The target is the spore protein YabP, and the binder is a nanobody of 123 residues. The site lies mostly on the target's strands, where acidic side chains sit alongside a hydrophobic patch of leucine and methionine.

Target sequence: MNSYYDQKGSSSVPEQHDVTMKGRKHLDISGVKHVESFDNEEFLLETVMGMLSVRGQNLQMKNLDVEKGIVSIKGRVFDLVYLDEQQGDKAKGFFSKLFK

Starting nanobody: QVQLQESGGGLVQPGGSLRLSCAASGFYFSAYAMNWVRQAPGEGREWVSSITGYGGITYYADSVKGRFTIARDNVKNTLYLLMDSLKSDDTAVYYCARPKHTSDVGLEGIGSWGQGTQVTVSS

Structure prediction before any mutation:
Amino acid sequence: MNSYYDQKGSSSVPEQHDVTMKGRKHLDISGVKHVESFDNEEFLLETVMGMLSVRGQNLQMKNLDVEKGIVSIKGRVFDLVYLDEQQGDKAKGFFSKLFK
Amino acid sequence: QVQLQESGGGLVQPGGSLRLSCAASGFYFSAYAMNWVRQAPGEGREWVSSITGYGGITYYADSVKGRFTIARDNVKNTLYLLMDSLKSDDTAVYYCARPKHTSDVGLEGIGSWGQGTQVTVSS
């Protein structure tokens, strides 16, 4: 009992998560389910692979394609950190703010 | 819209205990470090405790270390402060506070405040 026709492409688009960065100034992110918050220093994105924090300077949302789940960010990127149950950037940011 | 609602304050005798709660809504709670800050009458705001989002790492001001416990429930979107061995010096309005950015802790990075709950320690 083989199915030759049910394996094509209709369900995979929202579940693919790619990050492409060009010149450390342009960032294209796919698999974005929701833009939780953003400003010129942090974008917080809910993605199919977890909650993603993009940190930087002079960050701007260049484009948002809700149907394709694509977010384009312009600005100087410092780091990208996944904040779900696996890992976080807690110690670095916390100690920096606490010891001022 | 970020909403933070504190509860559980009240009048308690020295040596007593209280549990403060903060119901959070309007943002992805588990991504954010959270803070308790207090303000005694006639004084500035004092950072009390912080807990990171994922990982749940806790930090305490020296004045409360060993007596207070910060905790969070990421399913119920609730922040807690368990206060034991209360002293008159702990009398203050206690605020739940969310940073502007996910990993910021302490007073400088706070972007949203609750309205506060009064804790009074009196003999």

Every structure and every change in binding here is computed, and none has been checked by experiment. Residues are numbered sequentially along each chain, without an antibody numbering scheme.

At the start, all three binding loops reach the target. In CDR1, Y28 lies against target E36 and M51, while A31 and Y32 meet target L44. CDR2 places Y54 beside target L83. In CDR3, H101, T102 and S103 form hydrogen bonds with target D39, E42 and R55, respectively. We compare each design with the reference, the best design so far, beginning with this nanobody.

What's the verdict on Y54G, in CDR2?

Result: Strongly unfavourable, with much weaker predicted binding. The tyrosine rests against target L83, D84 and E85, and with glycine the nanobody cannot be placed reliably. Losing that surface, or loosening the loop, may be more than this interface can bear. We keep the starting design.

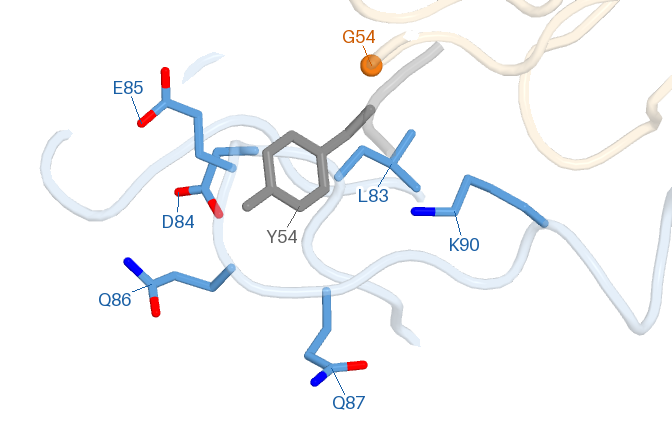
Y54G near target L83, D84 and E85, with the old side chain in gray, the new residue in orange and target residues in blue. Throughout, dashed lines are the polar contacts of just the one model drawn; the discussion ignores those that don't recur across predictions.

If we swap in S103R, in CDR3, does the binder hold onto the target any differently?

Result: Yes, it is predicted to hold on far better. Serine hydrogen-bonds to target R55. Arginine instead forms a salt bridge with target D79, hydrogen-bonds to S53 and lies along R55 and V81. These gains apparently outweigh having its positive charge close to that of R55. The pose also shifts, and binder Y59 leaves target F95. The S103R design becomes the reference.

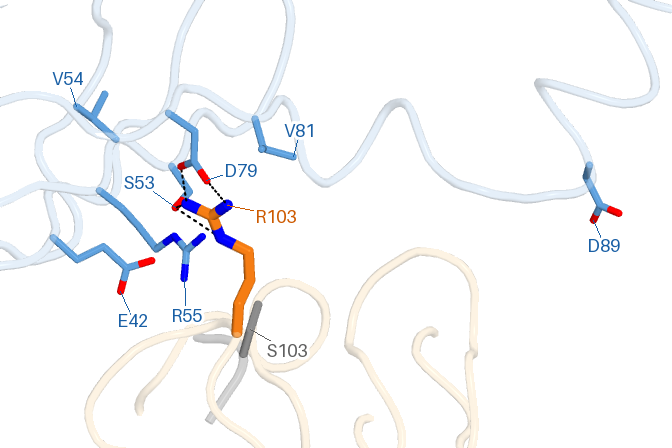
S103R among target S53, R55, D79 and V81.

With R103 in place, how does Y54G look for binding?

Result: Unremarkable, with predicted binding about the same. In this reference the tyrosine rests only on target L83, and glycine merely grazes target Q86, while binder S30 picks up a contact with target E85. The replacement that was so costly before is now tolerated, perhaps because R103 anchors the complex well enough to make Y54 dispensable. The reference keeps its tyrosine.

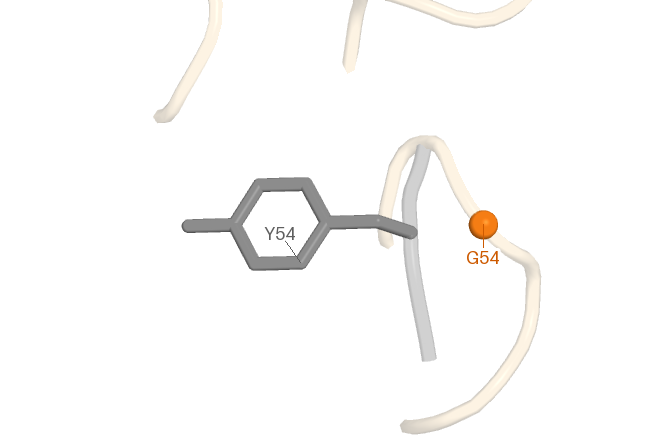
Y54G, with no target residue near enough to be drawn.

For Y54H, in which direction does binding move, if at all?

Result: No clear change is predicted. Histidine hydrogen-bonds to the backbone of target L83 and, in a shifted pose, touches D84 and E85 as well as L83. A broader set of contacts need not make a better design, and the reference stands.

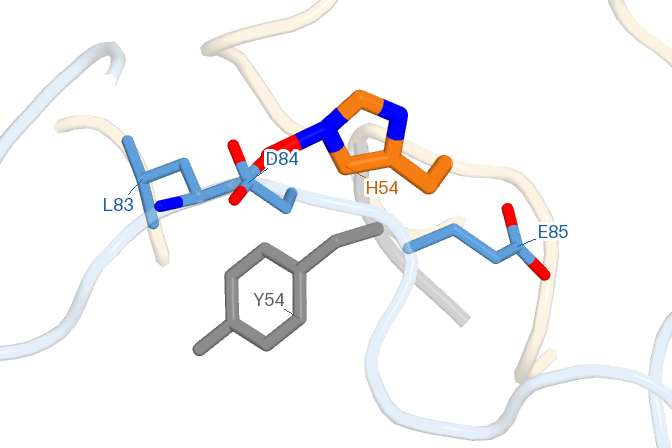
Y54H beside target L83, D84 and E85.

What is your best estimate: does Y28D, in CDR1, strengthen, weaken or preserve binding?

Result: It weakens it greatly, by this prediction. The tyrosine lies against target E36 and M51, whereas the aspartate design has no dependable pose to inspect. A plausible reading is that we have taken an aromatic surface away from methionine and brought a negative charge near glutamate.

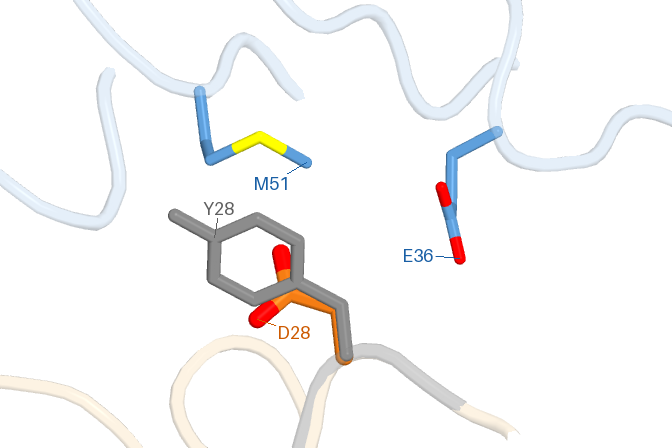
Y28D with target E36 and M51.

How should we judge H101R, in CDR3?

Result: Unfavourably, as computed binding is far weaker. Histidine hydrogen-bonds to target D39 and fits against D39, E41 and E42. Arginine makes salt bridges with D39 and E41, which sounds attractive, but the pose moves and binder A31 loses target L44. Fit seems to matter more at this position than complementary charge.

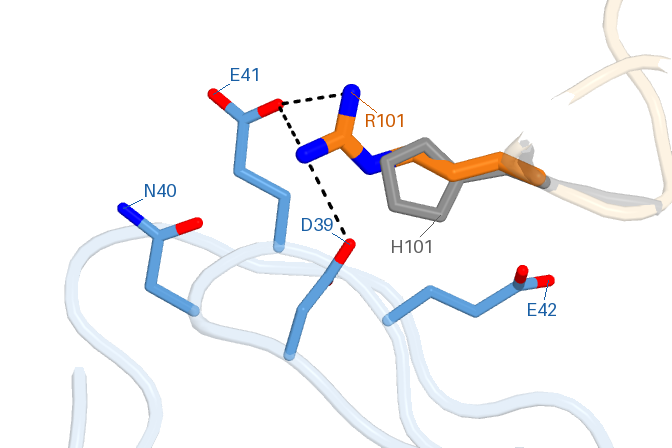
H101R near target D39, E41 and E42.

If we put in H101Q, does the binder's grip change?

Result: Yes, it is predicted to lose much of its hold. Glutamine still touches target E41 and E42, but its hydrogen bond goes to E41, and the contact with D39 disappears. Together with the arginine design, this suggests that the compact histidine ring meets D39 in a way these flexible side chains cannot copy. H101 stays.

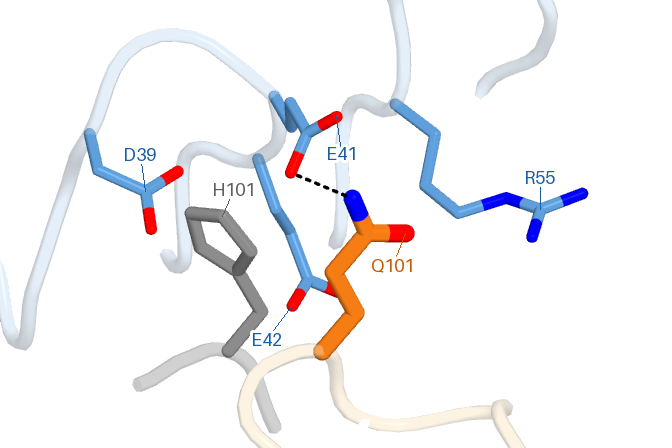
H101Q alongside target D39, E41, E42 and R55.

How do the prospects look for A31F, in CDR1?

Result: Poor; modelled binding deteriorates. Alanine sits against target L44, while phenylalanine reaches target M51 and L83 instead, and the nanobody shifts. The ring finds hydrophobic partners, but its bulk probably disturbs the seating that the small methyl group allows.

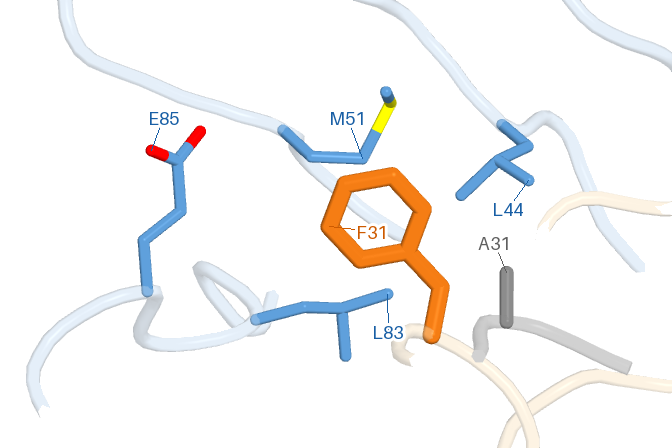
A31F with target L44, M51 and L83.

Does T102L, in CDR3, send binding up, down or neither?

Result: Sharply down, in the prediction. Threonine hydrogen-bonds to target E42 through its backbone and its side chain, and touches E42, L44 and L83. Leucine keeps the backbone bond but has no hydroxyl to offer, and it loses L83. Binder A31 and Y32 also come off target L44, and R103 off target V81, although framework L82 gains target L98. The missing hydroxyl and the added bulk may both contribute.

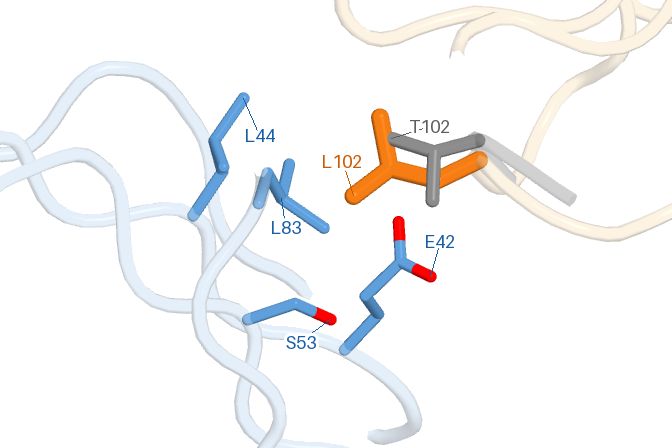
T102L among target E42, L44, S53 and L83.

What's the verdict on Y32G, in CDR1?

Result: Very unfavourable, with far weaker binding expected. Tyrosine covers target L44, whereas glycine makes no lasting contact, and neighbouring A31 loses L44 too. In the altered pose, binder A33 and T52 meet target F95, and binder W47 meets target F99. These contacts near the end of the target chain do not appear to compensate for uncovering L44.

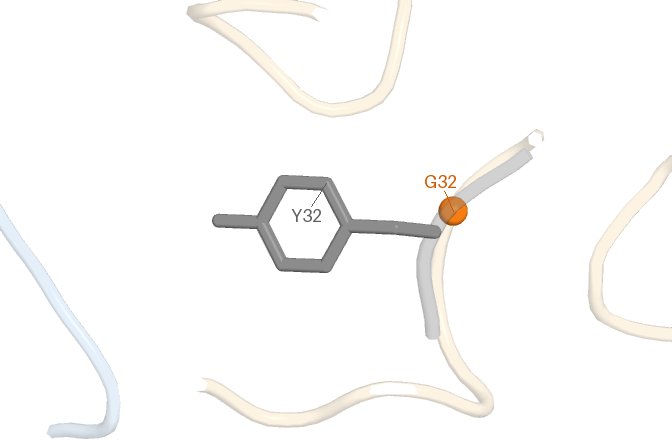
Y32G, with no target residue within drawing range.

If we swap in R103Q, does the nanobody hold on any differently?

Result: Yes, its predicted hold loosens. Glutamine still lies against target R55, but lacks arginine's salt bridge to D79, hydrogen bond to S53 and contact with V81. Removing the like charge beside R55 is apparently worth less than the interactions given up.

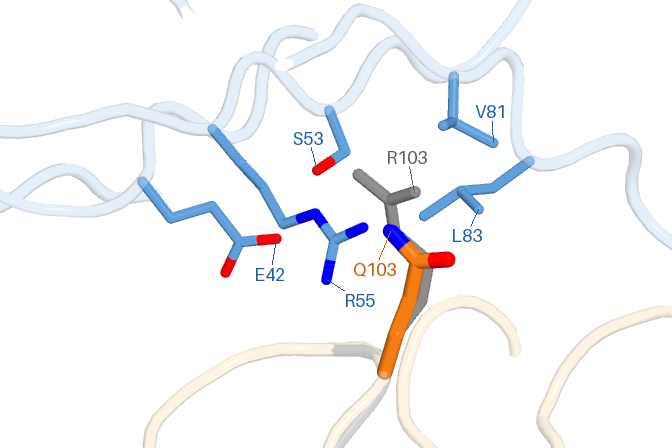
R103Q near target S53, R55 and V81.

How does Y54Q look for binding?

Result: Much like the reference, as computed. Glutamine trades tyrosine's packing against target L83 for hydrogen bonds to the backbone of L83 and D84, and it rests on D84. Framework T69 and L82 also gain contacts with target F94 and L98, respectively. None of this yields a clear advantage, so the replacement is not carried forward.

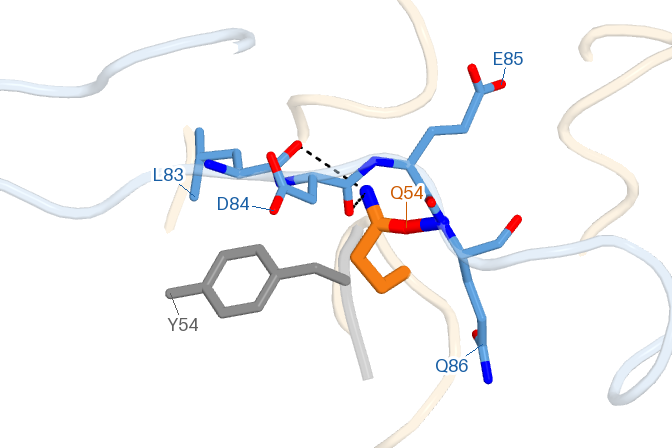
Y54Q beside target L83, D84, E85 and Q86.

For T102K, what is the direction of any change in binding?

Result: Steeply downward, according to the prediction. No trustworthy pose emerges, so we cannot say what lysine touches. Threonine sits against target E42, L44 and L83, and a long, charged side chain is probably hard to house between those leucines, even with a glutamate nearby.

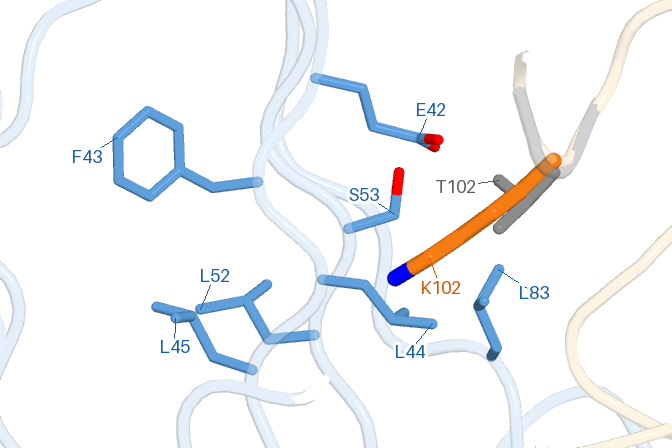
T102K with target E42, L44, S53 and L83.

Would you expect R103I to strengthen, weaken or preserve binding?

Result: It weakens it, by this computed estimate. The pose shifts, and of arginine's target partners isoleucine retains only R55. A branched hydrocarbon can neither pair with D79 nor hydrogen-bond to S53, which likely accounts for the decline.

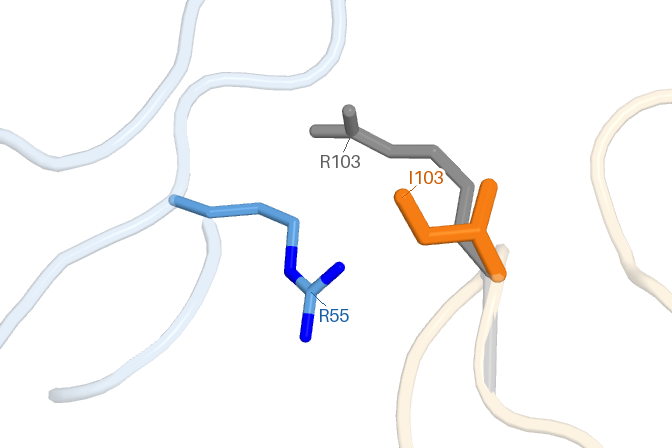
R103I next to target R55.

Back in CDR2, what's the verdict on Y54I?

Result: Neutral, with predicted binding essentially unchanged. Isoleucine rests against target L83, as tyrosine does, while the pose shifts and binder A31 moves from target L44 to L83. With glycine, histidine and glutamine also tolerated, this position seems to ask little of its side chain once R103 is present. The reference keeps Y54.

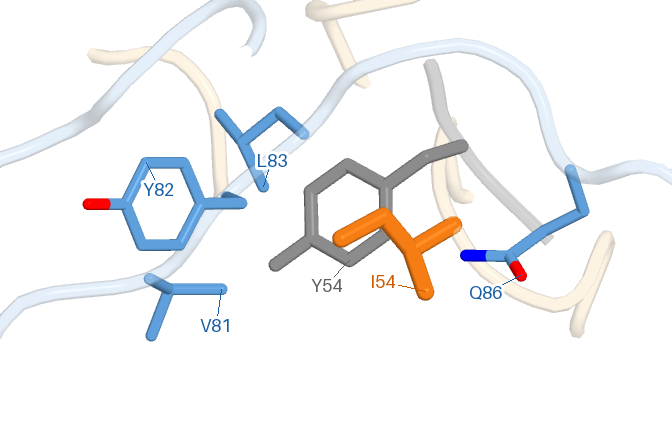
Y54I near target V81, Y82, L83 and Q86.

What should we make of R103Y?

Result: Unfavourable, with weaker predicted binding. Tyrosine leans on target E42 and R55 but does not engage D79, S53 or V81. Size and a polar tip seem insufficient without arginine's combination of reach and positive charge. The reference keeps R103.

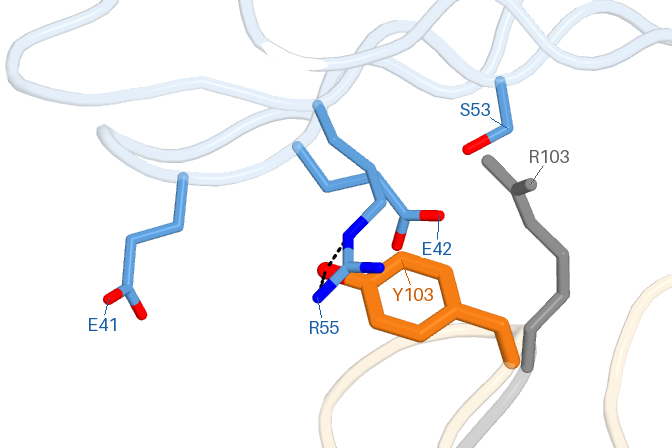
R103Y among target E41, E42, S53 and R55.

If we swap in T102S, is the hold on the target any different?

Result: Yes, the binder is predicted to hold on better. Serine preserves the backbone and side-chain hydrogen bonds to target E42 and still touches L44, while giving up threonine's packing against E42 and L83. Next door, binder R103 gains a hydrogen bond to the backbone of target S53. Dropping the methyl group while keeping the hydroxyl may let the loop settle more comfortably. This design becomes the reference.

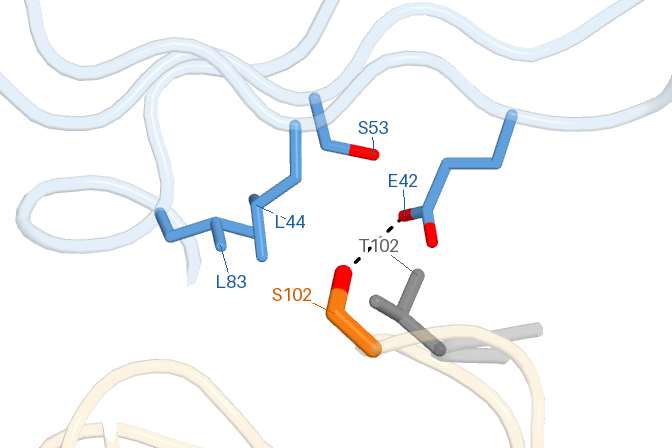
T102S beside target E42, L44, S53 and L83.

The best design overall is S103R/T102S. Its predicted binding is far better than that of the starting nanobody, though confidence in the modelled interface is only moderate.

Final nanobody: QVQLQESGGGLVQPGGSLRLSCAASGFYFSAYAMNWVRQAPGEGREWVSSITGYGGITYYADSVKGRFTIARDNVKNTLYLLMDSLKSDDTAVYYCARPKHSRDVGLEGIGSWGQGTQVTVSS

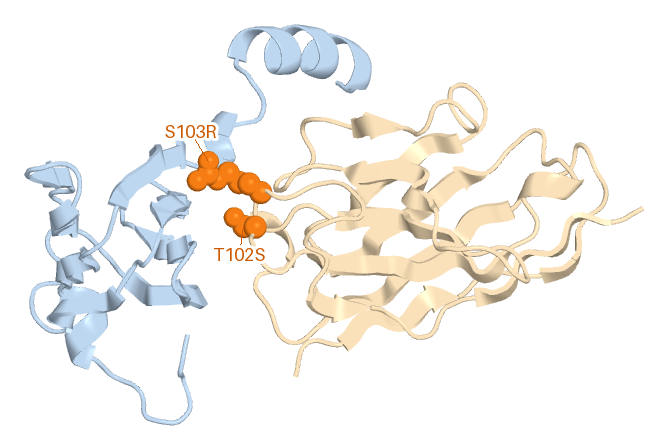
The whole S103R/T102S complex, with the target in pale blue, the binder in pale orange and the side chains that differ from the start as orange spheres.

So what does YabP want from a binder? The predictions favour a closely fitted CDR3. At binder position 103 they favour arginine, which reaches target D79 and S53 and outperforms serine, glutamine, isoleucine and tyrosine. At 102 they favour a small side chain with a hydroxyl for target E42, serine ahead of threonine. At 101 they favour histidine against target D39. In the final model, binder K100 also forms a salt bridge with D39, though no design tests its contribution.

In CDR1, the predictions favour keeping the tyrosines at 28 and 32, against target M51 and L44 respectively, and alanine over phenylalanine at 31. CDR2 position 54 is permissive once R103 is present, accepting glycine, histidine, glutamine or isoleucine, although glycine is very costly in the starting design. The things to avoid are extra bulk at 31 or 102, stripping the aromatic rings from 28 or 32, and adding a long, positive side chain at 101 or 102 merely because the target is acidic there.